Client: The target is a lipocalin-like domain-containing protein from Mucilaginibacter: MKNYLFILALIITLSACKKDNAIKSTPGEVVGTWELKTYMTGWIQPQSYNPGNGDRYIFRSDKTYTKYLNNKVEKQGTYTLSFTGEQEGTKFGKIVLTNPDYADVFSIKENTFIIGTSAADGPSWEYTRIK

The starting antibody Fv is: VH: QVQLVQSGAEVKKPGASVKVSCKASGYTFTDHPIHWVRQAPGQGLEWMGWIQPENGLTNFAQIFQGRVTLTRDTSISTAYMDLNRLKSDDTAVYYCARGDGDIRTREYLLMDVWGAGTTVTVSS VL: DIQMTQSPSSLSASVGDRVTITCQASQDIFIYLNWYQQQPGKAPKLLIYDATTLQTGVPSRFSGSGSGTDFTFTISSLQPEDIGTYYCQQSFKPITFGGGTKLEIK

Folding the sequences together gives this model.
């Protein structure tokens, strides 16, 4: 009798946990909405952008993405990530986008995502999570 | 139709300055950087610099730093390239070209629309 | 500065030939490599960007490949209107053109 009550309680608990997991957007995960904060190179001063600028990536759990420029859809397609390492809480690797095809280096730490090559003094774009 | 219309040919003496204009039409001028590229007779393309018309931000090739000035007048959608202390080896065709996007996008370093070029001849 | 070395500096080919031009960067430029065509007496025209992506309106006989330091531009079947000089251009730091490849039709 006690075992059946424990099994029922476990089943209910697992269902609730599955619901919570389905809505999660946690620090360090790419799924979410990201807004442009900084454009960086090794050869001009960094350019900063105010919150609410409308320049965004949306990465979805179904592996689709949408890119906005000035609050208008600029690009949309699919994305794939492959992580090659992690150091001091920063995960890094490669991102591949479609439509058009585009691949670059990528890093993420908590609520910051960077696409591009600033570590090699190339161009890069830094985004802050807003959802 | 996106167009860049450049000023006419110039003949200059060594030591003088030249100012080439580039008038844009068919798009929002402040949304795209303007690049300047030159080509000496029989030679390849040489990038000089770009200007972002919205705020006047510039970037130059190192060999032109201090000799080239890039400006714009947004009220007439026109970019300008000034080159001073001209030498005979500055004889070239000077092109303006539009960046394929805003500096906030990677494409701004792609030159998708070009002017027809302005011939500058520096002779003694 | 990043040096861009194109090969060959010139070539002659017949209509219908496959043409290959190479471009080598002095350091890793990832995918930040673009190709331009300049026909005689005309301004340059963007053909390929990000190493492999065709610009809108460019015929599919043009293609690009490579990443890092070694890049290739190919015309699968040369046409008479393809005469001109071809330039690679890096957009990694800040911008440098290759020396060009002059293509002539036999």
């Amino acid at each position: 009798m006690k075992n059946y009550l424990f099994i029922l309680a476990l089943i209910i608990t697992l269902s609730a946990c599955k619901k919570d997991n389905a809505i999660k957007s946690t620090p360090g995960e790419v799924v979410g909405t990201w807004e442009l904060k900084t454009y960086m190179t090794g050869w001009i001063q960094p350019q900063s952008y105010n919150p609410g600028n409308g320049d965004r990536y949306i990465f979805r759990s179904d592996k689709t993405y949408t890119k906005y420029l000035n609050n208008k859809v600029e690009k949309q397609g699919t994305y794939t990530l492959s992580f090659t390492g992690e150091q001091e809480g920063t995960k890094f690797g490669k991102i591949v986008l479609t439509n058009p095809d585009y691949a670059d280096v990528f890093s993420i730490k908590e609520n910051t995502f960077i696409i591009g090559t600033s570590a090699a003094d190339g161009p890069s774009w830094e985004y802050t999570r807003i959802k | 139709q996106v167009q860049l219309v450049q000023s006419g040919a110039e003949v200059k003496k060594p030591g003088a300055s030249v100012k080439v204009s580039c008038k844009a039409s068919g798009y929002t001028f402040t949304d795209h950087p303007i690049h300047w590229v030159r080509q000496a007779p029989g030679q390849g393309l040489e990038w000089m610099g770009w200007i972002q018309p919205e705020n006047g931000l510039t970037n130059f090739a190192q060999i032109f730093q201090g000799r080239v000035t890039l400006t714009r007048d947004t009220s007439i959608s026109t970019a300008y390239m000034d080159l001073n202390r001209l030498k005979s080896d500055d004889t070239a065709v000077y092109y303006c070209a539009r960046g394929d996007g805003d500096i906030r996008t990677r494409e701004y370093l792609l030159m998708d629309v070009w002017g027809a070029g302005t011939t500058v001849t520096v002779s003694s | 500065d990043i040096q861009m070395t194109q090969s060959p500096s010139s070539l002659s080919a017949s209509v219908g030939d496959r043409v290959t031009i190479t471009c080598q960067a002095s350091q890793d430029i990832f995918i930040y490599l673009n190709w331009y065509q300049q026909q005689p007496g005309k301004a340059p025209k963007l053909l390929i960007y990000d190493a492999t992506t065709l610009q809108t309106g460019v015929p599919s006989r043009f293609s690009g490949s490579g990443s890092g330091t070694d890049f290739t531009f190919t015309i699968s079947s040369l046409q008479p209107e393809d005469i001109g000089t071809y330039y690679c251009q890096q957009s990694f730091k800040p911008i440098t053109f290759g020396g060009g490849t002059k293509l002539e039709i036999k």

How does it sit?

Consultant: All structures and outcomes here are computed, not measured. Numbering is sequential along each chain; H: and L: mark heavy and light residues, and target residues have no prefix.

In CDR-H3, H:Arg104 forms a salt bridge with Asp55, H:Glu107 pairs with Lys75, and H:Tyr108 hydrogen-bonds to Tyr39. CDR-H2 covers Trp43, Ile44 and Gln47, while the light chain lies around Asp104, Thr117 and Ala120.

Client: What about H:Asn55Ser with H:Arg106Thr? The asparagine grazes Gln47; the arginine rests against Tyr102 and Trp125.

Consultant: That scores below the start. Serine makes no lasting contact, and L:Phe92 loses Thr117. Threonine still meets both aromatic rings but may cover them less well.

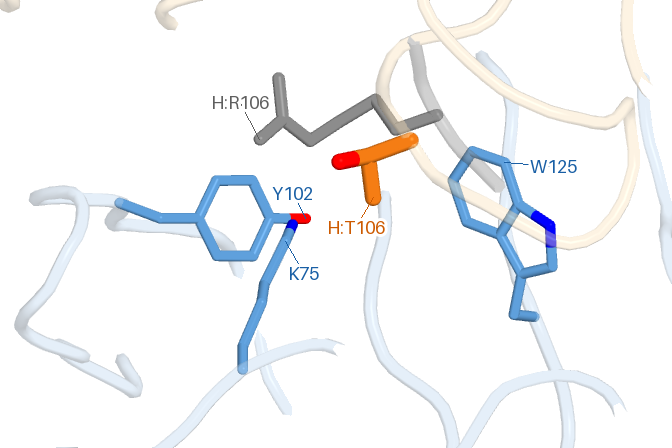
H:Arg106Thr near Tyr102 and Trp125, with the old side chain gray, the new orange and target residues blue. In every panel, a dashed line is a polar contact in that particular model; the text counts only contacts that most of the models share.

Client: And L:Thr53Arg with L:Lys93Leu? The threonine brushes Pro100 and Asp101; the lysine contacts Trp43 and Asp121.

Consultant: The pair is predicted to be tolerated, leaving the start as the incumbent. Arginine only skims Pro100, and leucine meets Ala120. Heavy-chain contacts rearrange, with gains perhaps offsetting losses.

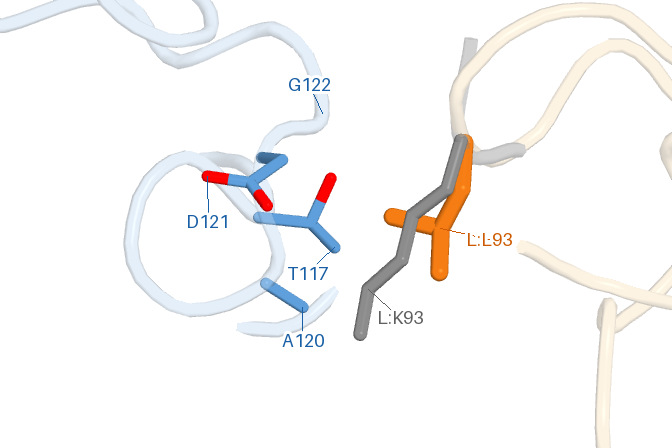
L:Lys93Leu near Ala120 and Asp121, with the old binder laid onto the new pose.

Client: L:Tyr32Glu with L:Ser91Gly? The tyrosine hydrogen-bonds to Asp104 and touches Pro123; the serine has no stable contact.

Consultant: This design scores far below the incumbent, and its placement is uncertain. Glutamate may repel Asp104, while glycine could loosen CDR-L3.

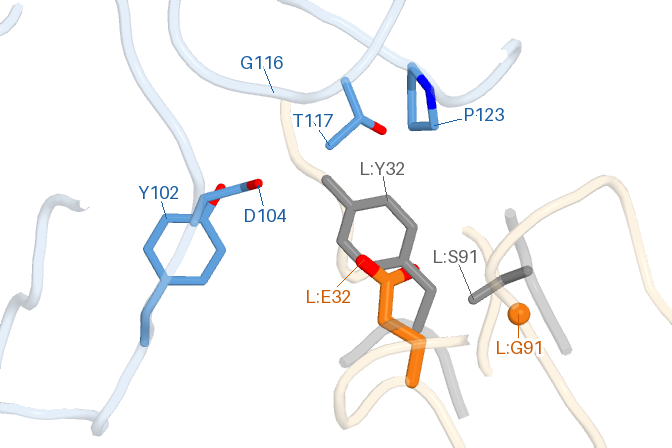
L:Tyr32Glu and L:Ser91Gly with Asp104, Thr117 and Pro123.

Client: How about H:Asn59Ser with L:Ile31Leu? The asparagine lies against Trp43 and Ile44, the isoleucine against Tyr102.

Consultant: It scores about level, so the incumbent stays. Serine keeps Trp43 but drops Ile44, and leucine switches to Ala103. These conservative mutations seem to preserve comparable packing.

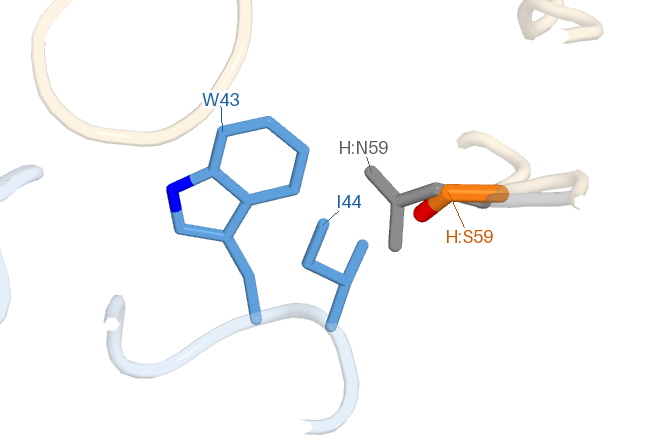
H:Asn59Ser beside Trp43 and Ile44.

Client: H:Leu109Trp with L:Phe30Tyr? The leucine touches Trp43; the phenylalanine covers Val105, Thr117 and Ala120.

Consultant: The design is predicted to bind more weakly. Tryptophan retains Trp43, but tyrosine loses Ala120 and H:Leu57 leaves Gln47. The added bulk finds no new partners, and the hydroxyl may be awkward to bury.

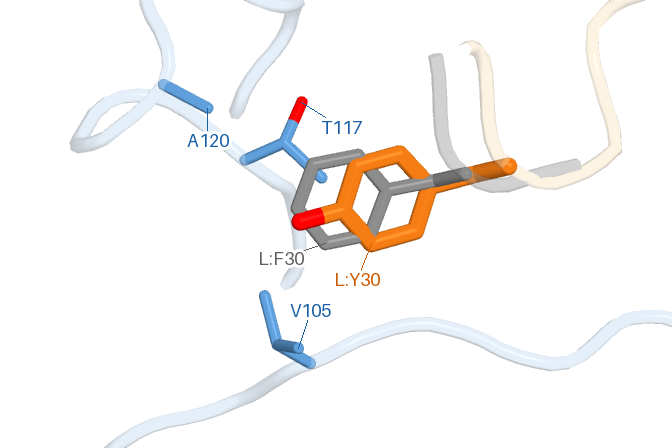
L:Phe30Tyr with Val105, Thr117 and Ala120.

Client: What of H:Asn59Asp with H:Tyr108Asp? The asparagine meets Trp43 and Ile44; the tyrosine both leans on Tyr39 and hydrogen-bonds to it.

Consultant: Together they are predicted to be severely damaging, and no reliable binding arrangement emerges. Losing the ring and placing charges against aromatic and aliphatic surface are both plausible causes.

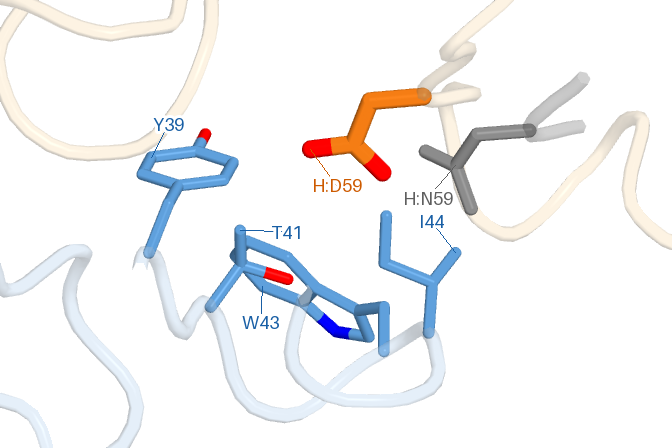
H:Asn59Asp near Tyr39, Trp43 and Ile44.

Client: H:Asp100Asn with L:Phe30Leu? The aspartate has no steady partner on the target; the phenylalanine sits on Val105, Thr117 and Ala120.

Consultant: This scores above the start and becomes the incumbent, carrying both mutations forward. Asparagine likewise lacks a partner, leucine only brushes Asp104, and packing is lost elsewhere at Tyr39, Gln47 and Thr117. The contacts do not explain the gain.

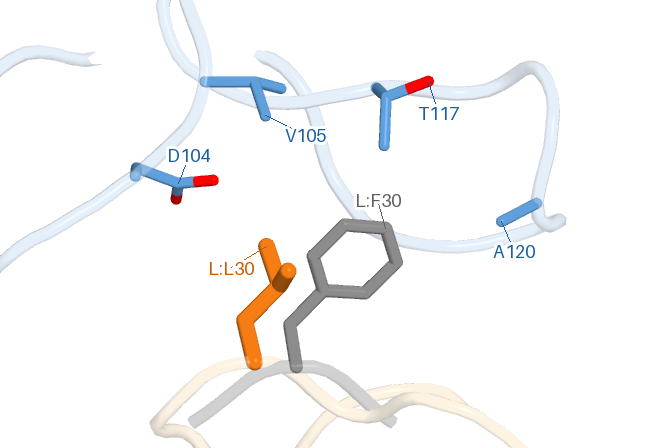
L:Phe30Leu with Asp104, Val105, Thr117 and Ala120.

Client: And L:Tyr32Val with L:Lys93Val? The tyrosine now hydrogen-bonds to Tyr102 and Asp104; the lysine forms a salt bridge with Asp121.

Consultant: The result is predicted to bind more tightly, so both mutations join the incumbent. The antibody shifts: L:Val93 settles against Thr117 and Ala120, while L:Val32 grazes Ala103. H:Trp50 gains Tyr39, H:Leu57 gains Ile44, and H:Asn55 hydrogen-bonds to Gln47. H:Asn59 loses its bond to the Trp43 backbone, and L:Phe92 leaves Gly122 and Pro123. Smaller side chains may permit a better overall fit, though neither valine can be credited alone.

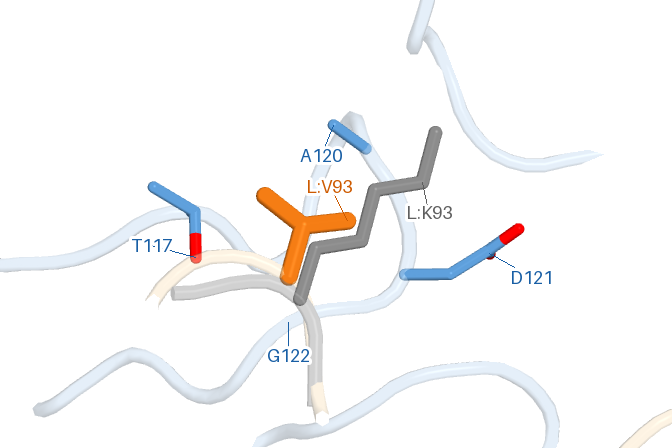
L:Lys93Val near Thr117, Ala120 and Asp121, with the old binder laid onto the new pose.

Client: H:Gln52Glu with L:Phe92Tyr? The glutamine makes no lasting contact; the phenylalanine has packing and a backbone hydrogen bond with Thr117.

Consultant: The score is essentially unchanged, and neither is kept. Glutamate stays unengaged and tyrosine preserves both interactions, so its hydroxyl apparently adds little.

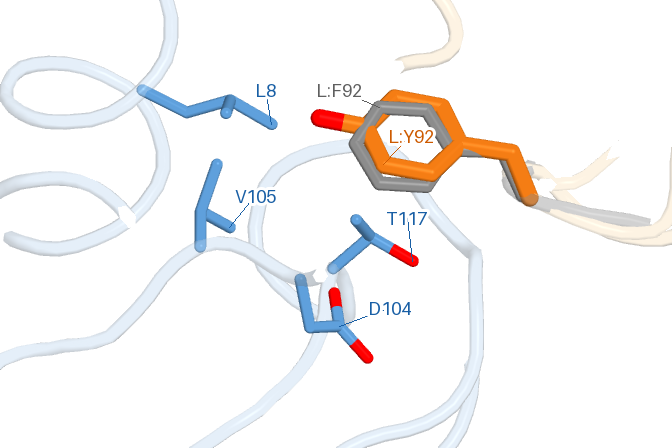
L:Phe92Tyr near Val105 and Thr117.

Client: What about H:Leu109Met with L:Leu30Tyr? H:Leu109 now touches Pro123, and L:Leu30 lies against Lys94, Ala103 and Asp104.

Consultant: Much weaker binding is predicted, with no dependable placement. Both designs containing L:Tyr30 score lower, suggesting the polar ring fits poorly, but both also replace H:Leu109, so the cause remains ambiguous.

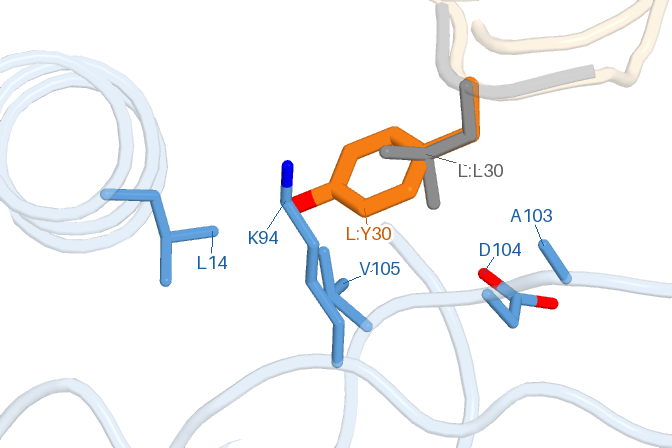
L:Leu30Tyr near Lys94, Ala103 and Asp104, with the variant laid onto the earlier design's pose.

Client: H:Ile103Gly with L:Pro94Gly? The isoleucine contacts Tyr39 and has a backbone hydrogen bond with Trp125; the proline skims Asp121 and Gly122.

Consultant: That scores far below the incumbent, and the new contacts cannot be trusted. Glycine removes side-chain packing and probably makes both loops too flexible.

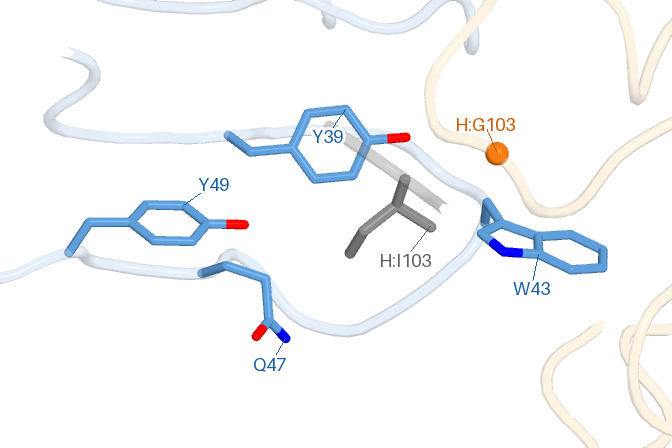
H:Ile103Gly with Tyr39, Gln47 and Tyr49.

Client: How about H:Leu57Tyr with L:Ile31Phe? The leucine rests on Ile44 and Gln47, the isoleucine on Asp101, Tyr102 and Ala103.

Consultant: This pair is predicted to be strongly damaging, leaving the complex poorly defined. Either ring may crowd a site that accommodates a smaller aliphatic side chain.

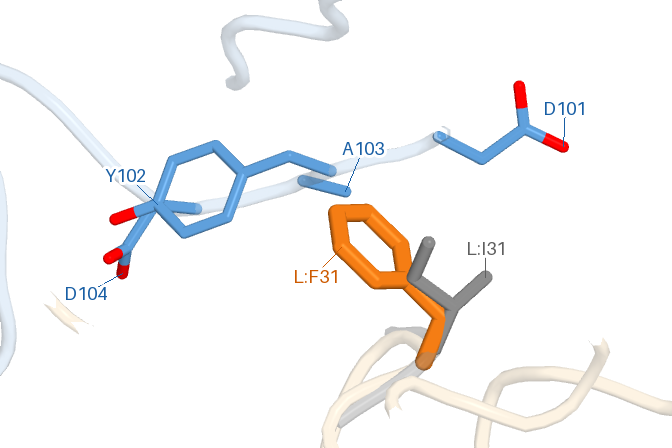
L:Ile31Phe near Asp101, Tyr102 and Ala103, with the variant laid onto the earlier design's pose.

Client: H:Arg106Leu with L:Asp28Val? The arginine now pairs with Asp104 and lies along Tyr102, Pro123 and Trp125; the aspartate just reaches Ile11 and Lys94.

Consultant: The design is predicted to bind far more weakly, and its orientation is unresolved. Leucine offers hydrocarbon but cannot form the salt bridge. That seems the likelier cause, although the light-chain mutation may contribute.

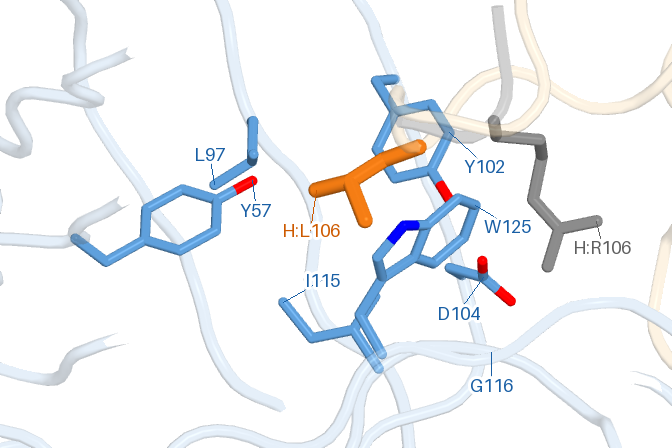
H:Arg106Leu with Tyr102, Asp104 and Trp125.

Client: And H:Arg104Lys with H:Arg106Asp? H:Arg106 has those same partners. H:Arg104 pairs with Asp55, touches Leu36 and Tyr49, hydrogen-bonds to Asn70 and has a backbone bond with Trp125.

Consultant: It scores far below the incumbent, without a credible binding geometry. Lysine keeps the charge but lacks arginine's flat, multiply hydrogen-bonding head, and aspartate probably repels Asp104. Every design replacing H:Arg106 scores lower, though always alongside another mutation.

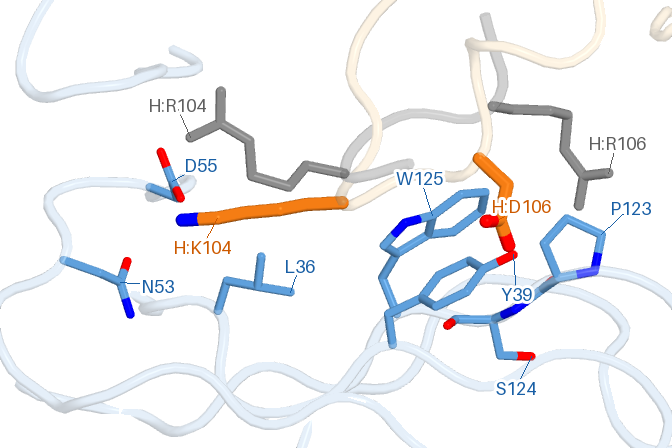
H:Arg104Lys and H:Arg106Asp near Leu36, Asp55 and Trp125, with the variant laid onto the earlier design's pose.

Client: Which design is best overall?

Consultant: The one carrying H:Asp100Asn, L:Phe30Leu, L:Tyr32Val and L:Lys93Val. It scores far above the start, with a confidently predicted interface. Its sequence is: VH: QVQLVQSGAEVKKPGASVKVSCKASGYTFTDHPIHWVRQAPGQGLEWMGWIQPENGLTNFAQIFQGRVTLTRDTSISTAYMDLNRLKSDDTAVYYCARGNGDIRTREYLLMDVWGAGTTVTVSS VL: DIQMTQSPSSLSASVGDRVTITCQASQDILIVLNWYQQQPGKAPKLLIYDATTLQTGVPSRFSGSGSGTDFTFTISSLQPEDIGTYYCQQSFVPITFGGGTKLEIK

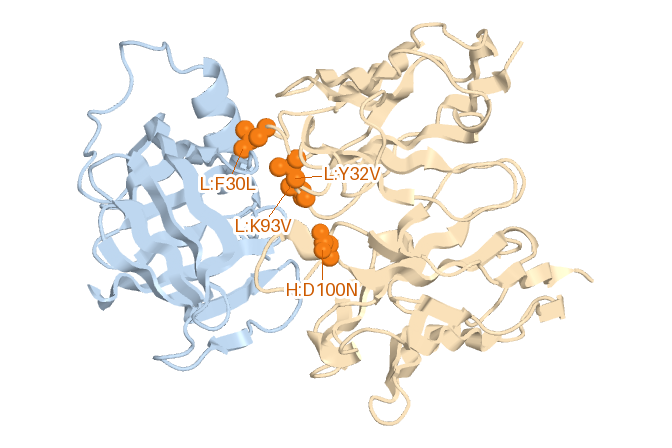
The final complex, target pale blue and binder pale orange, with side chains that differ from the start as orange spheres.

Client: What does this target want from a binder?

Consultant: The predictions favor a CDR-H3 that combines charge pairing with packing: H:Arg104 at Asp55, H:Arg106 at Asp104 and the nearby rings, H:Glu107 at Lys75, and H:Ile103 and H:Tyr108 against Tyr39. Around it, they favor compact aliphatic residues: H:Leu57 at Ile44, H:Leu109 at Pro123, L:Leu30, L:Ile31 and L:Val32 near Ala103, and L:Val93 against Thr117 and Ala120. Phenylalanine or tyrosine serves at L:92.

They disfavor bulkier rings at H:57, L:30 and L:31, acids facing Asp104 or the Tyr39 and Trp43 patch, and new glycines in the CDR3 loops. Because the mutations come in pairs, each single-position preference remains an inference.